Scientist: The surface our minibinder covers is mostly helical, with a few loop and strand residues, and mixes nonpolar side chains with charged ones. It belongs to a response regulator transcription factor from Dyella.

The target sequence is: MATATQTIRVSFLDDHALVRLGLSRFVEQQPDLVIAGSYGASAEALTGLATSPTDVLVLDYALAPGDLSGSELILALKKKYPALNIIVLTASIDEMHMSACLEAGAAGVAHKKLPLPELMNAIRTIHGGQRFIDFQLSQP

The 83-residue starting binder is: STDELISLFTKKEKKILKKIIKKLEKYLNNGEDKKVEKYLKEIESDPEMKKAYDKLKKIFEENEPLTFAEFVDDFMEEEEKLQ

Backbone model:
């Protein structure tokens, strides 16, 4: 089974364990995607990404209280993993926080209500070198 | 609403599902991938566990991740009266 596949390595960082499980199962249904890591806290992701190389990290904007999160976390991840593409999922974000995520180095920002097939396409877009910004986040 | 999603479960199914969620969250948060897979197989082999878990899976498939996360949080925070 030695094939040269161009699969996209996807990791998740979200403090909701069952969401991570469900997202991982959905990714496994995509022939061009593979799960590289699944993390519940920022410290786990910062360490785990070193041993589980990732093309795209799907990052929940709001992690557990007291955890490193938001644009500060994005900066830390990009400093340690400059080639990592980050897409941020959020329940709501104002224009200032969205701009802060992009300035920190996120490749995309999407609402958590983005349907799963569209999230998979956003991952593919980001891996292809383009930014992804969910149109619904920019509407009043 | 999450109230409507919670109402889809019988009292017996809620008890079973709370146990399933607690154990899955424990294993997932501890990175115990082999235990997760073993437990998922156990769930599939028990008709009552499978029925409750299949409803949870359907909620995930039919809802956005945010709605599903809210459901799980509300479902697990549902408390019996203690006083």
């Amino acid at each position: 089974m030695a094939t040269a596949t161009q699969t996209i390595r996807v990791s998740f960082l979200d403090d909701h364990a069952l969401v991570r499980l469900g997202l991982s199962r959905f990714v496994e249904q995509q022939p061009d995607l593979v799960i590289a890591g699944s993390y519940g806290a920022s410290a786990e992701a910062l360490t785990g990404l070193a041993t589980s190389p990732t093309d795209v990290l799907v990052l929940d904007y709001a992690l557990a209280p007291g955890d490193l999160s938001g644009s500060e976390l994005i900066l830390a991840l990009k400093k340690k993993y400059p080639a990592l593409n980050i897409i941020v999922l959020t329940a709501s974000i104002d224009e200032m926080h969205m701009s802060a995520c992009l300035e920190a180095g996120a490749a995309g920002v999407a609402h958590k209500k983005l349907p799963l097939p569209e999230l998979m396409n956003a991952i593919r877009t980001i891996h292809g070198g383009q930014r992804f910004i969910d149109f619904q986040l920019s509407q009043p | 609403s999450t109230d409507e999603l919670i109402s889809l479960f019988t009292k017996k199914e809620k008890k079973i599902l709370k146990k399933i969620i607690k154990k899955l969250e424990k294993y997932l948060n501890n990175g115990e991938d082999k235990k997760v897979e073993k437990y998922l197989k156990e769930i599939e082999s028990d008709p009552e566990m499978k029925k409750a878990y299949d409803k949870l899976k359907k909620i995930f498939e039919e809802n956005e991740p945010l709605t599903f996360a809210e459901f799980v949080d509300d479902f697990m925070e549902e408390e019996e009266k203690l006083q």

Colleague: All structures and outcomes here are a model's predictions, and none is an experimental measurement. At the start, binder I21, L24, F68 and V72 gather around target L18, while binder F60 lies against target G22, L23 and L116. Each design mutates the incumbent, the best so far, and is compared with it.

Scientist: What does L28F/L40Y do?

Colleague: The modelled interaction gets much weaker. Binder L28, in helix 2, rests on target A17 and L21, and L40, in helix 3, grazes target R25. With both aromatic, the binder cannot be placed reliably. Crowding is plausible, but either mutation could be responsible.

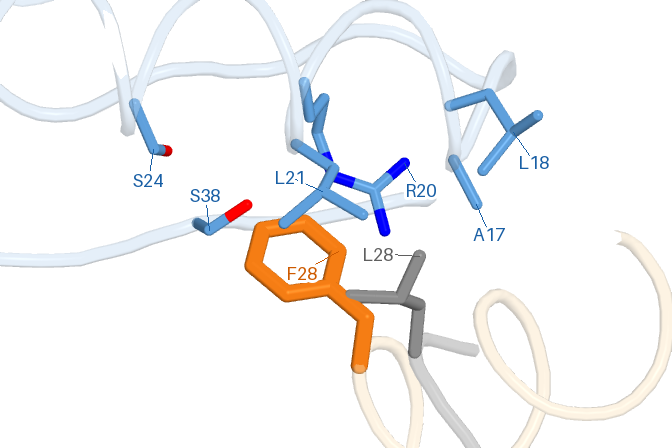
L28F near target A17, L18, R20 and L21, with the old side chain gray, the new one orange and target residues blue. Each close-up shows one of several predicted models, with close polar atoms joined by dashes; the text follows the consensus of the predictions, so the two can differ.

Scientist: And S45K, in helix 3?

Colleague: The prediction is essentially unchanged, so the incumbent stays. Neither serine nor the longer, positive lysine makes a lasting target contact.

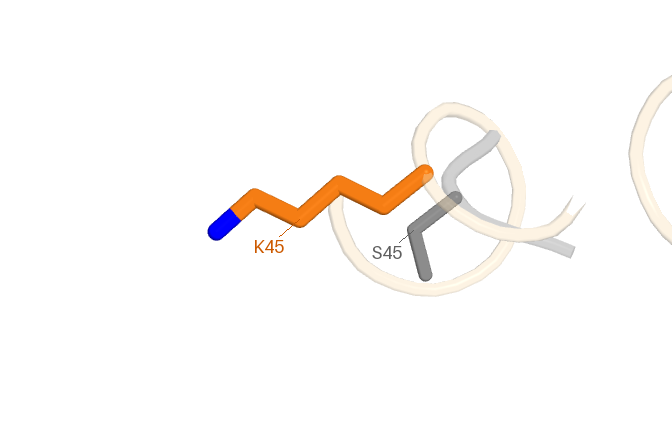
S45K, with no target residue close enough to draw.

Scientist: How does E37Q/L56R fare?

Colleague: The calculation strongly disfavors it. Binder E37, in helix 3, forms a salt bridge with target R25, and L56, in helix 4, brushes target L18. The mutations remove the acid and put a charge near that leucine, and no dependable arrangement emerges.

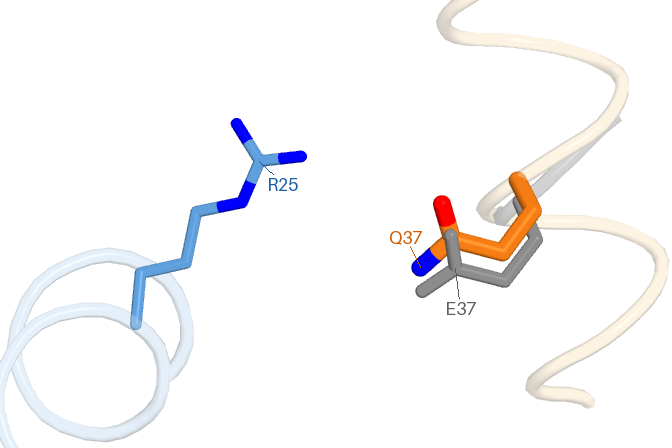
E37Q beside target R25.

Scientist: What about E61Y/L66P/E70K?

Colleague: The modelled interaction gets stronger, making this the incumbent. In helix 4, E61 has no steady partner, whereas Y61 lies against target F26 and hydrogen-bonds to Q29, a pairing suited to a ring with a hydroxyl. In helix 5, P66 keeps the leucine's contact with target K112 and adds K113, while position 70 stays unengaged. Tyrosine is a tempting explanation, but its effect is not isolated.

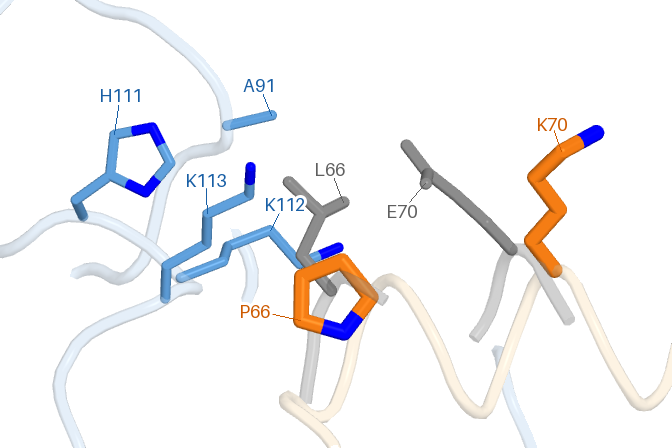
L66P and E70K with target A91, H111, K112 and K113.

Scientist: What happens with F68Q?

Colleague: It is far less likely to bind, by the model. The helix 5 phenylalanine covers target L18, but polar glutamine only skims V19. Binder F60 also leaves target G22, L23 and L116 for L18, suggesting that the ring at 68 helps position the wider interface.

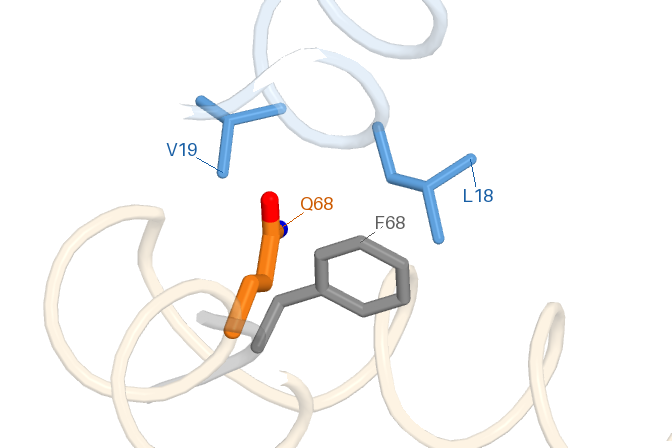
F68Q near target L18 and V19.

Scientist: And E25Q/E64D?

Colleague: The calculation favors it, and both mutations carry forward. Binder position 25, in helix 2, loses its charge and still meets target L18. Loop position 64 becomes a shorter acid and still meets target K113. With the same partners, the contacts don't explain the gain.

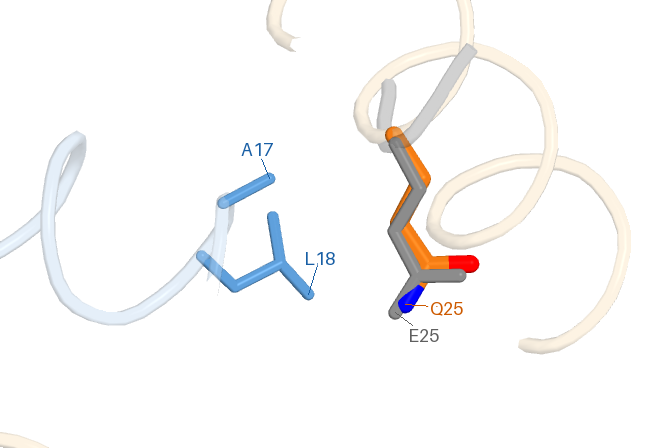
E25Q beside target A17 and L18.

Scientist: How about V72L, in helix 5?

Colleague: The modelled interaction weakens sharply. In the incumbent, valine sits against target H16, whereas leucine sits against L18. Both are hydrophobic, so size or branching probably matters here.

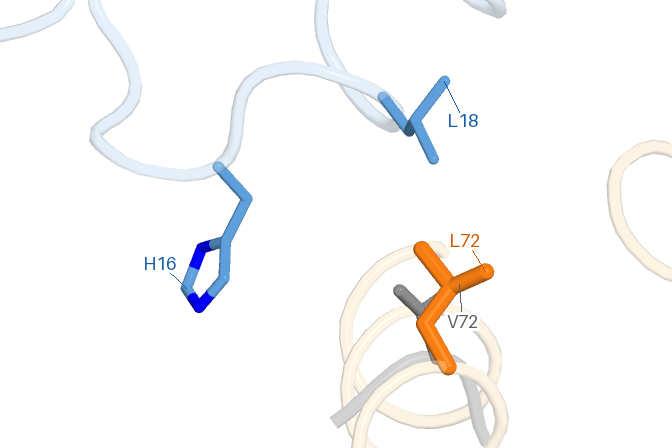
V72L with target H16 and L18.

Scientist: What comes of I21V/N29R/L56I?

Colleague: This design is heavily disfavored by the calculation. In helix 2, V21 meets target L18 more fully than isoleucine does, while R29 keeps only E44 of the asparagine's faint contacts with target A17, R20 and E44. Binder position 56 still brushes target L18. These small shifts don't account for so large a loss.

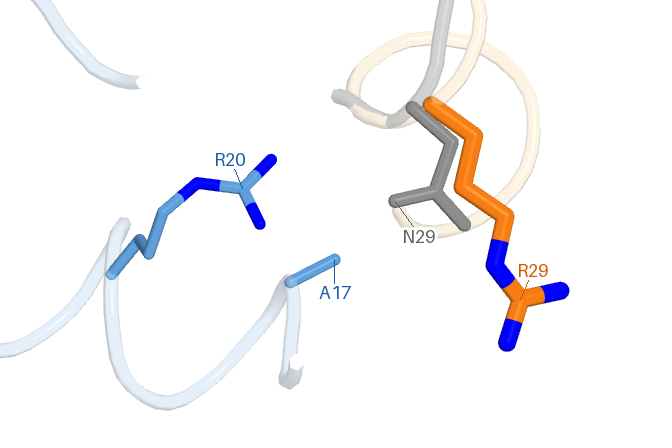
N29R near target A17 and R20.

Scientist: And I21A/P66E?

Colleague: By the model, it is less likely to bind. Alanine grazes target L18 as isoleucine does, and glutamate retains proline's contact with target K112. Lost hydrophobic bulk or backbone rigidity could matter, but the contacts give no clear reason.

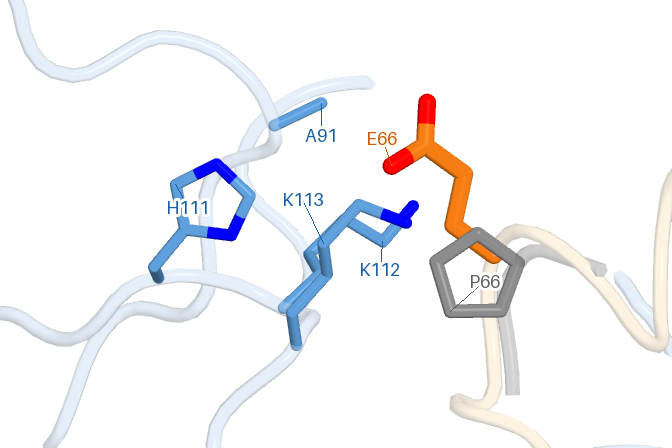
P66E with target A91, H111, K112 and K113.

Scientist: What does P65D/P66L/V72W give?

Colleague: A much weaker modelled interaction. In the incumbent's helix 5, P65 lightly touches target V19, L23, K112 and L116, P66 meets target K112, and V72 meets target H16. The mutant has no trustworthy placement. An acid facing a largely nonpolar patch or an oversized tryptophan might each contribute.

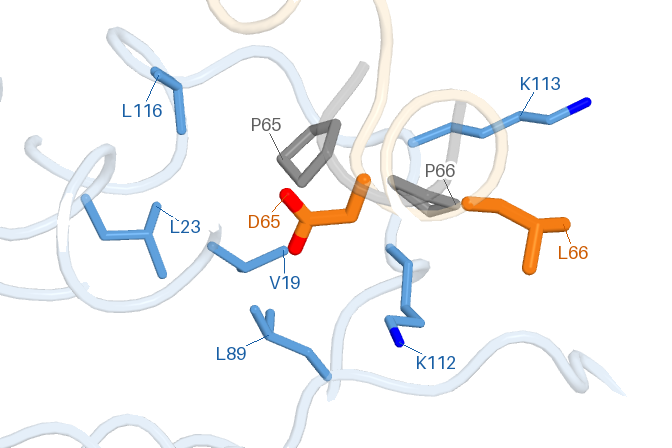
P65D and P66L among target V19, L23, L89, K112, K113 and L116.

Scientist: What about L24M, in helix 2?

Colleague: It is about as likely to bind, by the model, and leucine stays. Flexible methionine loosens the contacts with target L18 and L21 at no clear cost, suggesting some tolerance here.

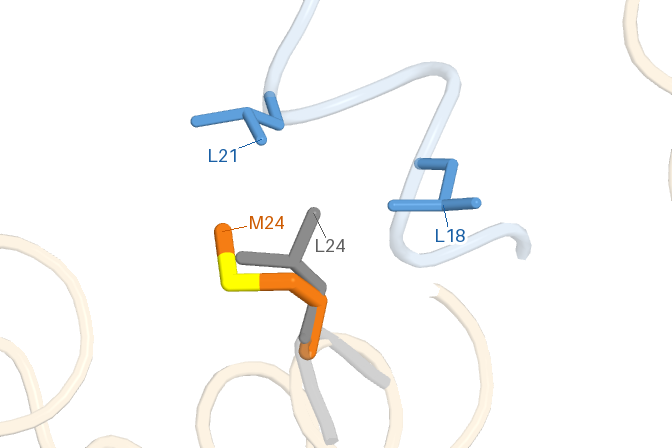
L24M beside target L18 and L21.

Scientist: How does N29D/F60Y/P65G do?

Colleague: The calculation strongly disfavors it. Binder F60's fit against target G22, L23 and L116, and the light contacts of binder N29 and P65, give way to an uncertain placement. Tyrosine may bury a hydroxyl and glycine may loosen helix 5, but neither effect is separable from the new acid at 29.

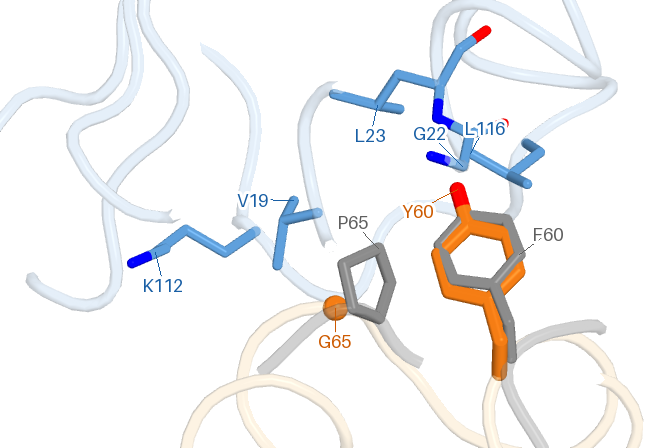
F60Y and P65G with target V19, G22, L23, K112 and L116.

Scientist: And the charge reversal E37K?

Colleague: The modelled interaction holds about level, and the incumbent remains. The salt bridge to target R25 disappears and lysine finds no steady partner, so that bridge seems dispensable. This points toward L56R in the earlier E37Q/L56R loss, without proving it.

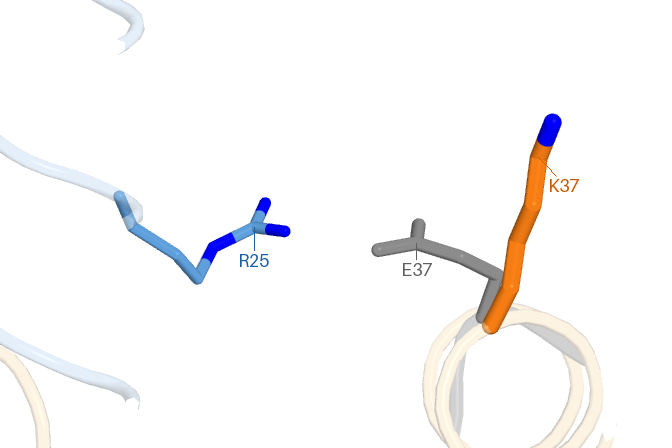
E37K near target R25.

Scientist: What happens with Q25E/Y53F/F68N?

Colleague: Binding becomes far less likely, by the model. Binder position 25 shifts from target L18 to A17, and 53, in helix 4, loses a faint contact with target L21. Where F68 covers target L18 and V19, asparagine merely skims V19. Binder F60 again abandons its patch, now for target L18 and V19. The resemblance to F68Q implicates the missing ring.

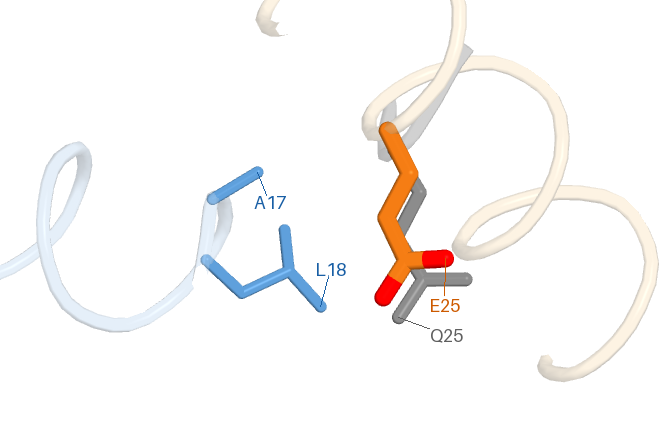
Q25E beside target A17 and L18.

Scientist: And L40K?

Colleague: The modelled interaction gets weaker. Leucine lightly touches target L21 and R25, whereas lysine brings a positive charge near R25, and binder E37 loses its salt bridge. Since E37K loses that bridge harmlessly, repulsion or the missing leucine is the likelier cause.

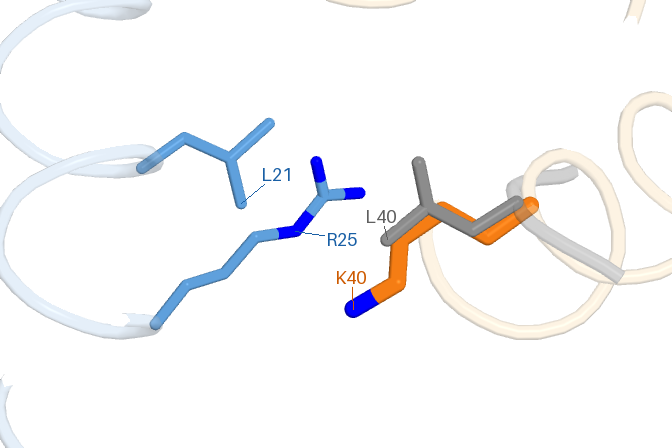
L40K with target L21 and R25.

Scientist: What about N29T/F68R/A69Y?

Colleague: It is much less likely to bind, by the model. The incumbent has N29 at the interface's edge, F68 over target L18 and V19, and neighboring A69 against target H16. The mutant cannot be positioned with confidence. Arginine on a nonpolar patch fits the other losses at 68, though tyrosine's bulk may also hurt.

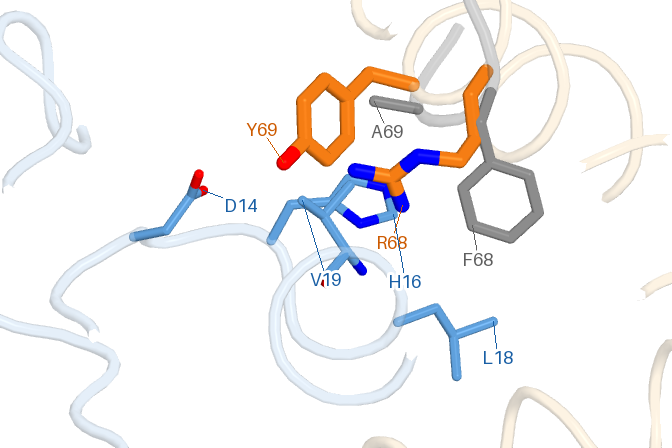
A69Y and F68R laid onto the earlier design's pose, with target D14, H16, L18 and V19.

Scientist: What does P65L do?

Colleague: The modelled interaction strengthens, and this becomes the incumbent. Proline only skims target V19, L23, K112 and L116, while leucine settles against L23 and L116. Its longer nonpolar side chain probably fills out the patch that binder F60 also uses.

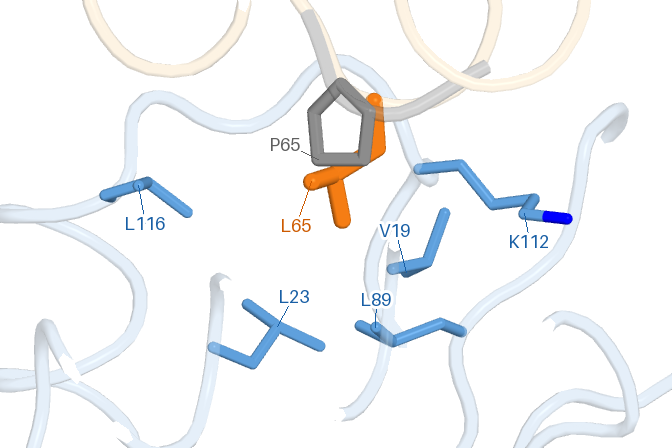
P65L among target V19, L23, L89, K112 and L116.

Scientist: And Q25A/L28I?

Colleague: The calculation disfavors it. Binder Q25 rests on target L18, but alanine only grazes A17 and L18. I28 keeps the contacts with target A17 and L21, yet lacks L28's backbone hydrogen bond to target R20. Isoleucine's branching may shift the backbone, and either loss could matter.

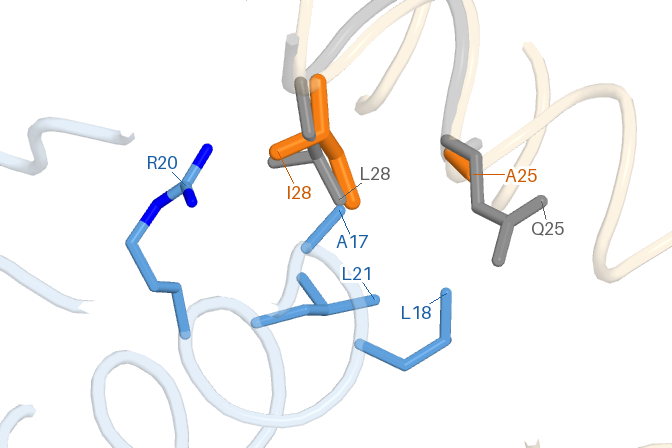
L28I and Q25A with target A17, L18, R20 and L21.

Scientist: Which design is best overall?

Colleague: The one carrying E25Q/E61Y/E64D/P65L/L66P/E70K. By the model it is far more likely to bind than the start, and its interface is confidently predicted.

Its sequence is: STDELISLFTKKEKKILKKIIKKLQKYLNNGEDKKVEKYLKEIESDPEMKKAYDKLKKIFYENDLPTFAKFVDDFMEEEEKLQ

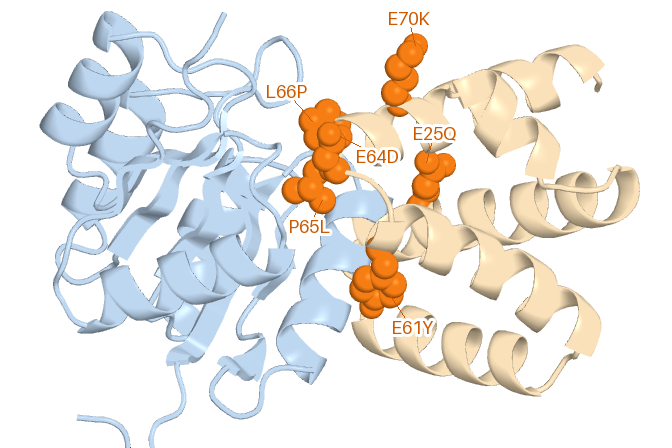
The whole final complex, target pale blue and binder pale orange, with side chains that differ from the start as orange spheres.

Scientist: So what does this target want from a binder?

Colleague: The predictions favor well-fitted hydrophobic cover. That means phenylalanine at binder 68 over target L18 and V19, compact valine at 72 against target H16 and L18, and leucine at 65 joining F60 on target L23 and L116. Binder leucines 24 and 28 cover target L21, with methionine tolerated at 24.

Around these, the favored design sets Y61 against target F26 and Q29, Q25 against target L18, and D64 and P66 by the target's lysines, though none is tested alone. Small A69 and hydrogen-bonding D73 meet target H16.

The predictions argue against polar replacements at binder 68, extra bulk at 72 and lysine at 40. Combined mutations also cast doubt on aspartate or glycine at 65. Preserving the nonpolar fit appears to matter more than keeping the salt bridge to target R25.